Biochemist: The target is a GyrI-like domain-containing protein from an unclassified Methylosinus, possibly just one domain of it. Where does the binder sit?

Structural biologist: On a surface made mostly of helices and loops, with aromatic residues, prolines and some charged side chains. All structures and binding effects here are computed, not measured.

Biochemist: The target sequence is: MNVEIVDLAPIRAHLLEHKGPVASIPETWAALWRWHMQAGLAGQALYPIGVSYGDPEADCGFRYCAGLVFPERVAASDDVTTADIPGGRYASYRHVGPYGGIAAAFQKLYGEWLPTSGHEPADRPALEIYRNTPCDAPPEGLITDLLVPVK

The starting binder, a 94-residue minibinder, is: NIIDAFIDFFEELVKELAEDDGSFYAREIIAYFFQAFDNMAARRRRNGDDDFDEEDFEDIMDDIEEWFEDFFEDNDDDSEKFSRFRRKFREKRE

The two are predicted to dock like this:
């Protein structure tokens, strides 16, 4: 597993918190897309971002947000709120492949890489940064950077 | 109008994908649809054309079906589910 330590600038994102079982996370992404479409923001988003709070393996209090990053602040809605994601040091793993493989990659990062890495987890959210889209590449060519916060 | 029709179709599609635990590519389908719509809407705004029509919707649907054919085996259940949803959507609009 090829992991790089990076120093990330703070990110302002517009987030929709997922409510319900993990299997229904695609519905939250669809709701975020509906917000974007109805707001008339076509072509303005820089990239989508997934934001995870808590340990997905050990924590029944795990929270997930689907998000979009824009070059400038856009108007919020009832459920889509602005959040400032802290900058700092992150362990970055580039996942290449279908989105269905992301959960297993995070499990490997937290369960195998992190414990033997010499790094300590920080109290910041983990990130999924989507570098391309299915319009750009087949599922085997999708690029998602997975970022685990470290001290 | 046609924007409302896109949203209705998308809601139906997402509901069907969420109810079927066999859809490994649900996130990809949703992301494709979102990005295709966003690209077309941005292009139309630049050209001073502020309306989608049913032909634009069908063009996006054709692109998604072609994407399934290009990147999945002939036995891909997700491609068949998409085709079924698309037929169902047309029937609702007739």
């Amino acid at each position: 597993m090829n992991v790089e330590i990076v120093d990330l600038a703070p990110i302002r994102a517009h987030l929709l918190e997922h409510k319900g079982p993990v299997a229904s996370i695609p519905e939250t992404w669809a709701a975020l897309w509906r917000w974007h479409m109805q707001a008339g923001l076509a072509g303005q988003a820089l990239y989508p971002i997934g934001v995870s709070y808590g340990d997905p393996e050990a924590d029944c209090g795990f929270r997930y947000c689907a998000g979009l990053v824009f070059p400038e602040r856009v108007a919020a809605s009832d459920d889509v709120t602005t959040a400032d994601i802290p900058g700092g040091r992150y362990a970055s793993y580039r996942h290449v492949g279908p989105y269905g493989g992301i959960a297993a990659a995070f499990q490997k990062l937290y369960g195998e890489w992190l414990p033997t890495s010499g790094h300590e987890p920080a109290d910041r959210p983990a990130l999924e940064i989507y570098r391309n889209t299915p319009c750009d590449a087949p599922p085997e060519g999708l690029i998602t950077d997975l970022l685990v916060p470290v001290k | 109008n046609i924007i409302d029709a896109f949203i209705d179709f998308f809601e139906e599609l997402v509901k069907e994908l969420a109810e079927d635990d066999g859809s490994f590519y649900a996130r990809e389908i949703i992301a494709y649809f979102f990005q295709a719509f966003d690209n077309m809407a941005a292009r139309r705004r630049r050209n001073g054309d502020d309306d989608f029509d049913e032909e634009d919707f069908e063009d996006i649907m054709d692109d998604i079906e072609e994407w399934f054919e290009d990147f999945f085996e002939d036995n891909d259940d997700d491609s068949e589910k998409f085709s079924r949803f698309r037929r169902k959507f047309r029937e609702k609009r007739e």

Each trial alters the parent, meaning the best design so far. We begin with D4->L + F37->L. In the binder's first helix, D4 has no steady partner; in its second, F37 lies against target W33 and M37. Does the pair improve predicted binding?

Structural biologist: Yes, and this becomes the parent. L4 reaches target Q38, L37 keeps M37, and binder D8 gains a salt bridge to target R34. Either leucine could be responsible.

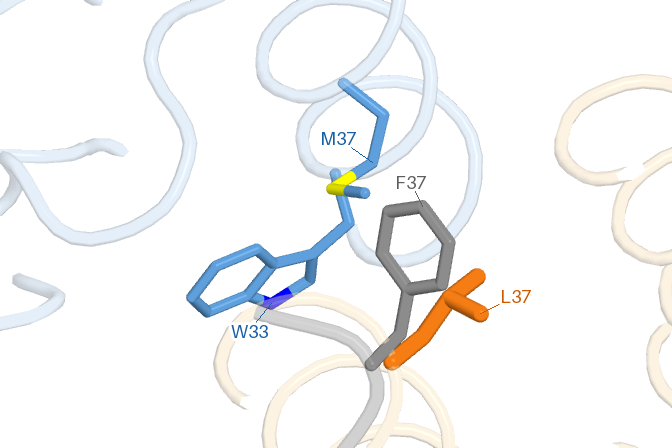
F37->L near target W33 and M37, with the old side chain gray, the new one orange and target residues blue. Dashes in these pictures mark polar contacts in a single prediction; only those that persist from model to model count as bonds in the text.

Biochemist: Next is I3->W + E28->M. Binder I3 grazes target M37. E28, in the second helix, hydrogen-bonds to the backbone of target Y99 and rests against Y99 and L142. Does predicted binding drop?

Structural biologist: Yes, steeply, and no reliable complex emerges. Methionine cannot replace a carboxylate's hydrogen bonding, which may matter, but the tryptophan could also be at fault.

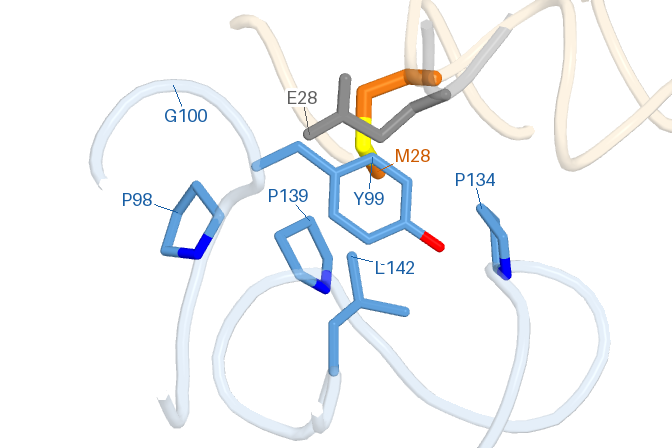
E28->M among target residues including Y99, P134 and L142.

Biochemist: Binder A31, in the second helix, touches target P134. What is the expected effect of A31->K on affinity?

Structural biologist: A decrease. Lysine keeps P134 and reaches target Y99 and Y130, while binder R27 loses target P26 and W29. Perhaps it crowds that arginine or brings an unpaired charge among the rings.

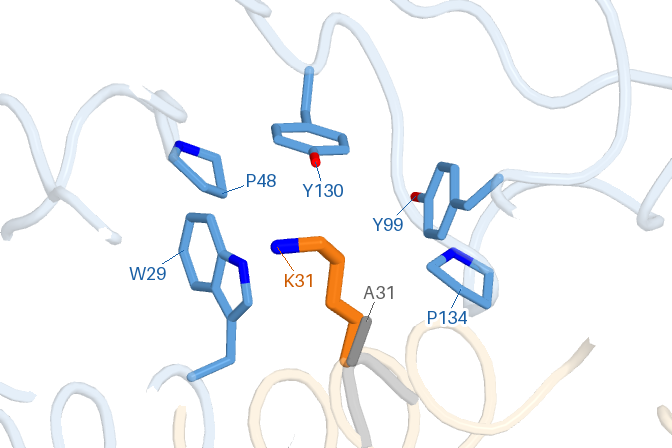
A31->K near target Y99, Y130 and P134.

Biochemist: Consider E28->R + I30->V. Binder E28 has its bond to target Y99, and I30, on the same helix, lies against target P26 and A30. With these changes, would the modelled binder hold more firmly?

Structural biologist: No, much less firmly, and it shifts position. R28 forms a salt bridge with target E128 but lacks the Y99 backbone bond, and V30 meets target W29. I suspect the charge reversal, though this trial cannot separate the two.

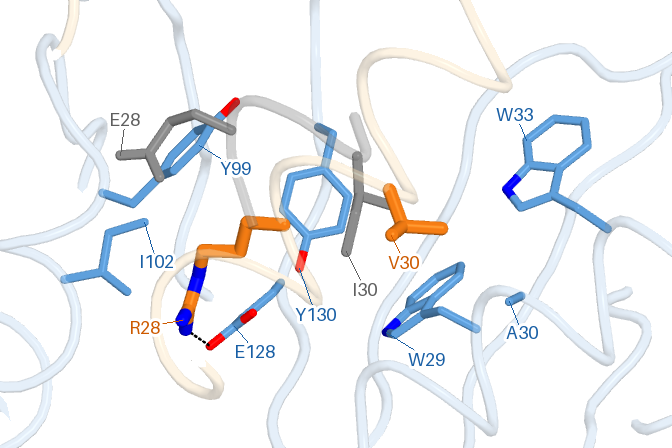
E28->R + I30->V near target W29, Y99 and E128, with the old binder laid onto the new pose.

Biochemist: Now A18->R + E28->M. Binder A18, in the first helix, touches target E27, and E28 bonds to Y99. How would you describe the predicted impact?

Structural biologist: Strongly negative, most likely. Arginine might in principle pair with target E27, but the model finds no dependable placement. Both methionine variants fare this way, pointing toward position 28, though each has another change.

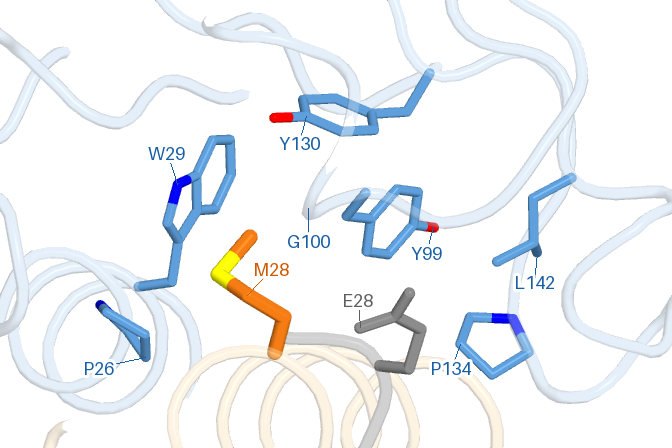
E28->M near target Y99, Y130 and L142.

Biochemist: In I7->A + A26->S, binder I7 sits against target R34 and M37, and A26 against target P26. Is this a predicted improvement or a regression?

Structural biologist: A regression. A7 only brushes R34, while S26 keeps P26. Lost hydrophobic coverage is a plausible cause, but a hydroxyl beside proline may also cost something.

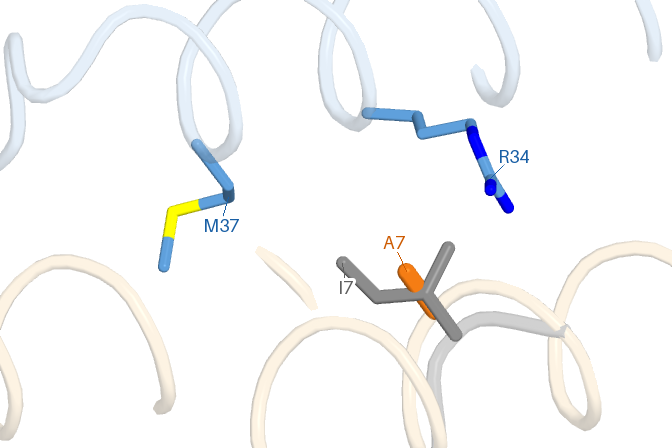
I7->A beside target R34 and M37.

Biochemist: Take E11->D + F71->N. Binder E11 forms a salt bridge with target R34, and F71, in the third helix, touches target P139. Does this improve computed binding?

Structural biologist: No, it makes it worse. D11 keeps the bridge and N71 touches target P138 and P139, so the contacts offer no clear explanation. A shorter acid or the loss of an aromatic face against proline could be responsible.

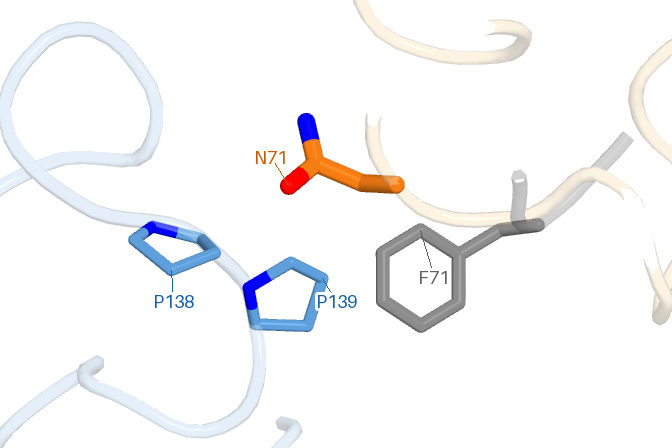
F71->N beside target P138 and P139, with the old binder laid onto the new pose.

Biochemist: Binder A42, in the second helix, happens to face the target's own A42. Judge A42->I: does predicted binding drop?

Structural biologist: No, it holds steady. Isoleucine adds target G43, while binder A18 loses target E27. This loop seems to allow extra bulk without rewarding it.

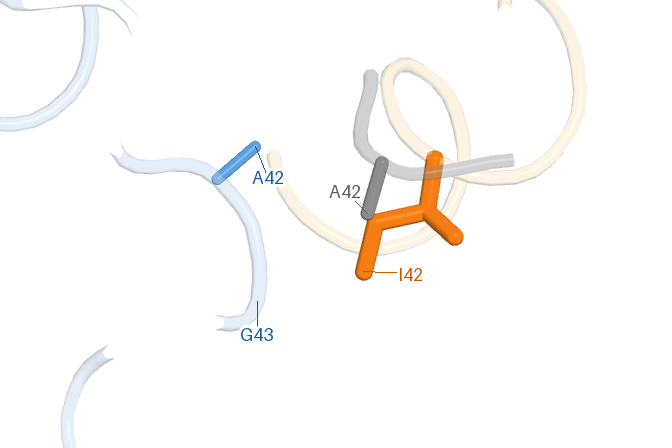
Binder A42->I beside target A42 and G43.

Biochemist: The parent's L4 rests on target Q38. What shift in affinity is expected from L4->I?

Structural biologist: None to speak of. Isoleucine touches Q38 too, so the branching of the side chain appears unimportant here.

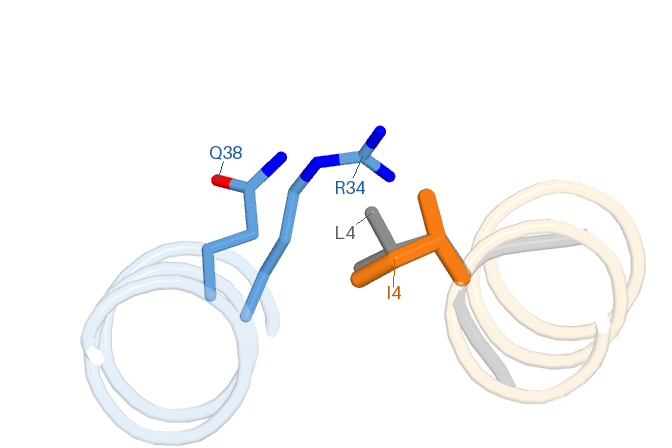
L4->I near target R34 and Q38.

Biochemist: Had the parent carried A42->M, replacing the alanine that faces target A42, would the modelled grip be firmer?

Structural biologist: No, about as firm as before. Methionine trades target A42 for G43. As with isoleucine, there is probably no pocket for it to fill.

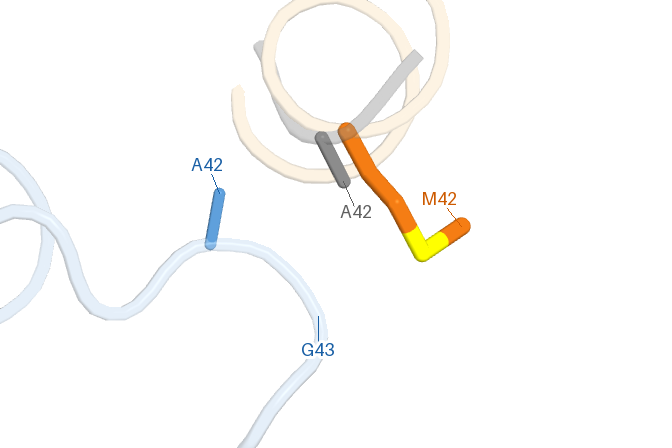
Binder A42->M beside target A42 and G43.

Biochemist: Then K15->R + A31->R. Binder K15, in the first helix, only skims target E27, and A31 touches target P134. What is the predicted impact?

Structural biologist: Negligible, most likely, so the parent stays. R15 still skims E27. R31 reaches target W33, P48, T133 and P134, and binder R27 gains a salt bridge with target E128. Arginine takes a different path from the earlier lysine, which may make it tolerable, although R15 could be masking a cost.

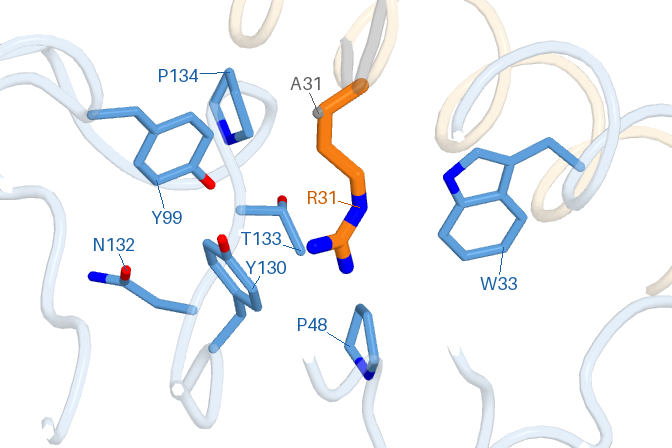
A31->R among target residues including W33, P48, T133 and P134.

Biochemist: Binder F24, in the loop between the first two helices, covers target P98 and G100. Is F24->M a predicted improvement or a regression?

Structural biologist: Neither; it performs on par. Methionine has no lasting target contact, which suggests that the ring contributes little despite touching the target.

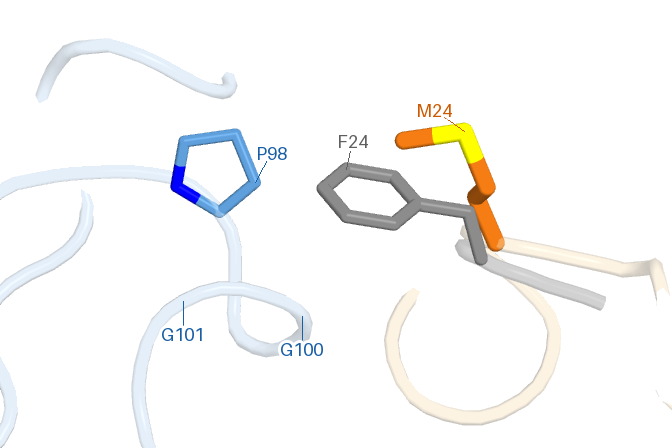
F24->M near target P98, G100 and G101.

Biochemist: Next, E11->K + F34->P. Binder E11 pairs with target R34, and F34, in the second helix, lies on target A30 and W33. Does this improve predicted binding?

Structural biologist: No, it makes it far worse, leaving no trustworthy docking. Lysine would put a positive charge by R34, and proline would remove an aromatic contact and could disrupt the helix. Either might be enough.

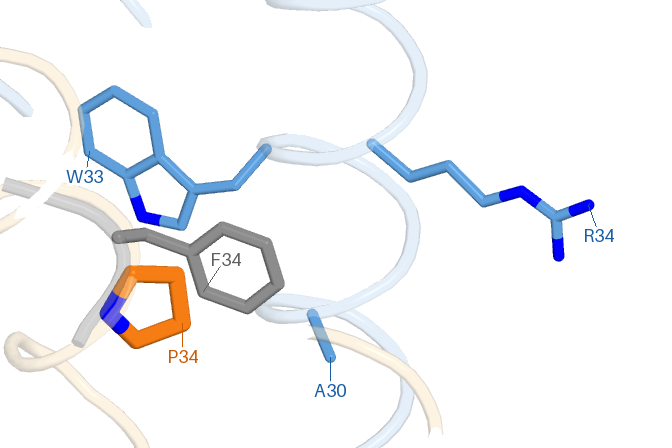
F34->P near target A30, W33 and R34.

Biochemist: Judge E28->F by itself, replacing the glutamate that bonds to target Y99 and touches L142. Does computed binding drop?

Structural biologist: Yes, sharply, and the model cannot settle on a complex. Here the effect belongs to position 28 alone. Hydrophobic bulk apparently cannot stand in for the glutamate's backbone hydrogen bond.

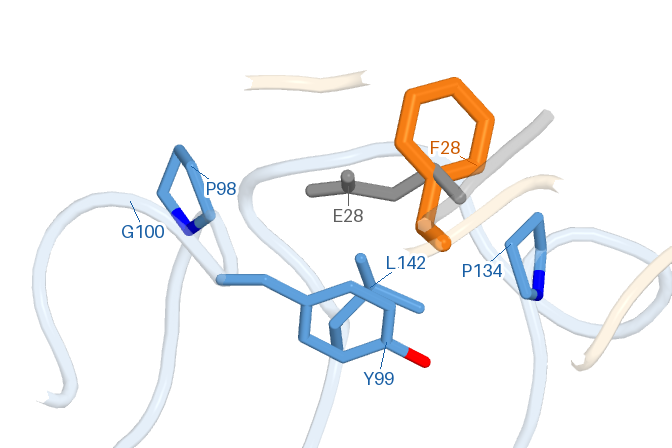
E28->F near target Y99, P134 and L142.

Biochemist: And I30->V alone, where the binder's isoleucine meets target P26 and A30? What is expected of affinity?

Structural biologist: An increase, making this the new parent. Valine touches target W29 and A30. Binder V14 gains target P26, A18 gains S24, and D38 gains W33. Removing one carbon may let both helices seat better. It also suggests that E28->R drove the loss when the two were combined.

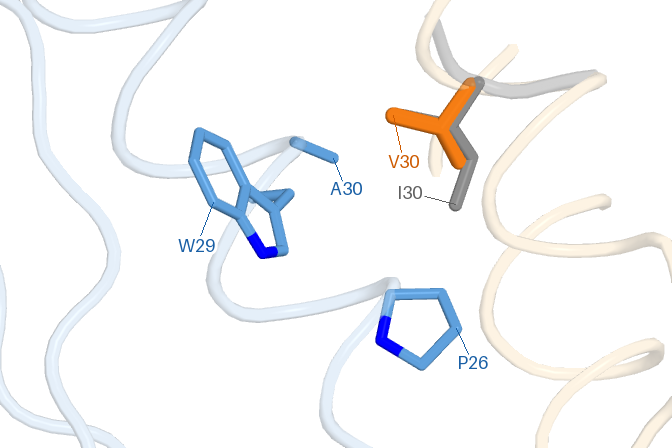
I30->V beside target P26, W29 and A30.

Biochemist: Binder R27, in the second helix, lies against target W29 and Y99. With R27->F, would the modelled binder hold more firmly?

Structural biologist: No, less firmly. Phenylalanine touches the same rings, so the contacts alone do not account for it. Arginine may offer a cation–pi attraction that a neutral ring cannot.

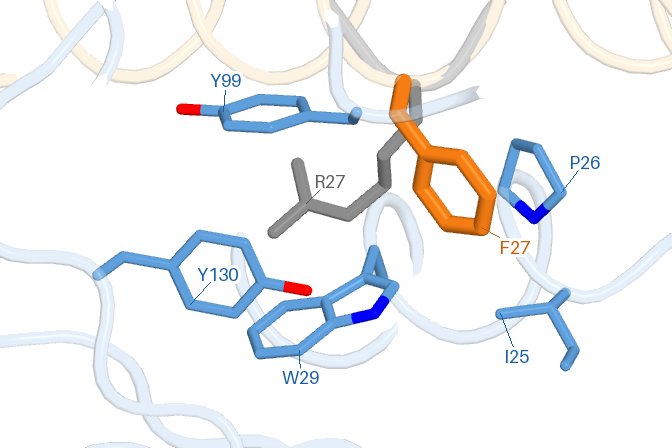
R27->F near target W29, Y99 and Y130.

Biochemist: What about R27->F + E28->S? Binder R27 meets target W29 and Y99, while E28 bonds to Y99 and in this parent touches P134 and L142. How would you describe the predicted impact?

Structural biologist: Very negative, most likely. F27 spreads across target P26, W29, Y99 and Y130, but S28 hardly reaches Y99 or P134, and the backbone bond is gone. The loss exceeds that of R27->F alone, implicating the serine.

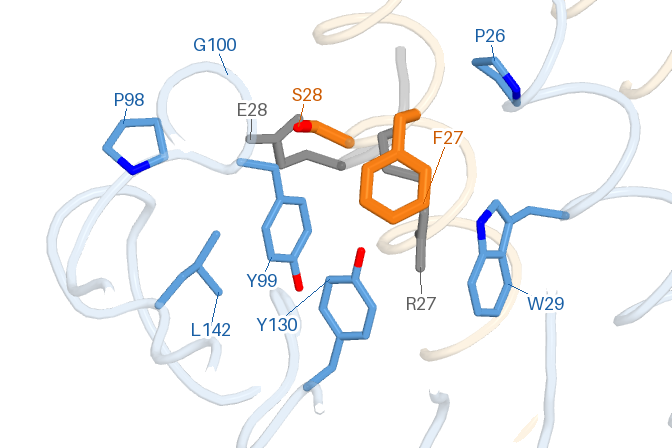
R27->F + E28->S among target residues including W29, Y99 and L142.

Biochemist: Take E28->S alone, at that same Y99 contact. Is it a predicted improvement or a regression?

Structural biologist: A large regression, with no credible bound arrangement. Serine can hydrogen-bond but is probably too short. Together with the methionine, arginine and phenylalanine variants, this suggests that both glutamate's reach and its carboxylate matter.

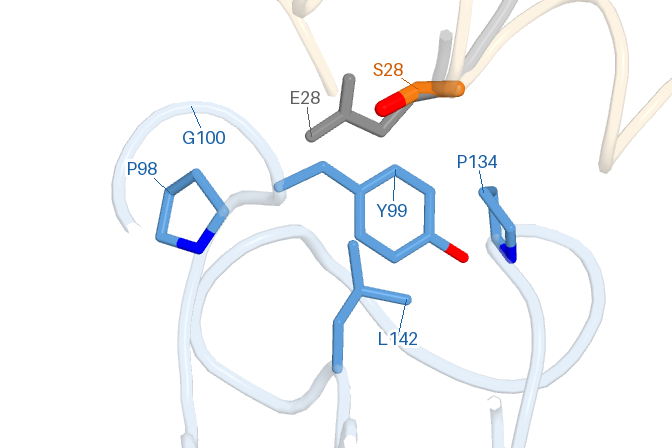
E28->S near target Y99, P134 and L142.

Biochemist: Which design comes out best overall?

Structural biologist: The one carrying D4->L + F37->L + I30->V. It is predicted to bind far better than the start, and its interface is modelled with confidence. Its sequence is: NIILAFIDFFEELVKELAEDDGSFYAREIVAYFFQALDNMAARRRRNGDDDFDEEDFEDIMDDIEEWFEDFFEDNDDDSEKFSRFRRKFREKRE

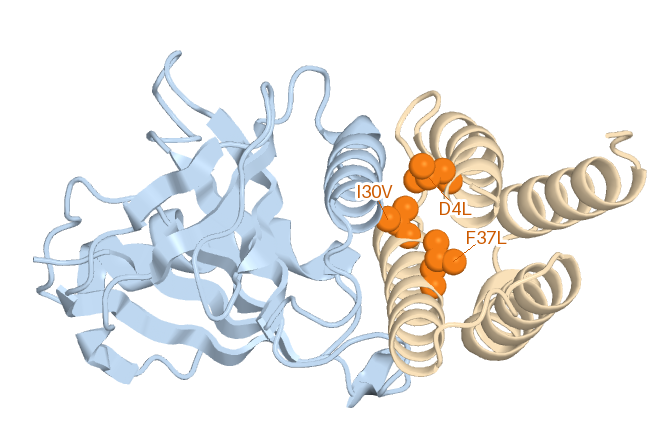
The final complex, with the target pale blue, the binder pale orange and side chains that differ from the start as orange spheres.

Biochemist: So what does this target want from a binder?

Structural biologist: Above all, the predictions favor glutamate at binder position 28, bonded to the backbone of target Y99. Beside it they prefer arginine to phenylalanine at 27, against target W29 and Y99, and valine to isoleucine at 30, against W29 and A30.

Along the target's helix, they favor hydrophobic side chains and suitably placed acids: binder I7 and L37 at target M37, F34 at W33, leucine or isoleucine at 4 by Q38, and D8 and E11 paired with R34. That evidence comes mostly from combined changes, so individual credit is uncertain. Binder D38 bonds to target H36 and the G43 backbone, and W67 bonds to the backbone of target P134 and A137, but neither is tested.

Binder positions 24 and 42 tolerate the changes tried, without predicted gain. The predictions argue against replacing E28, against lysine at 31, and, less specifically, against the pairs that shrink I7, make 71 polar, or combine a positive charge at 11 with proline at 34.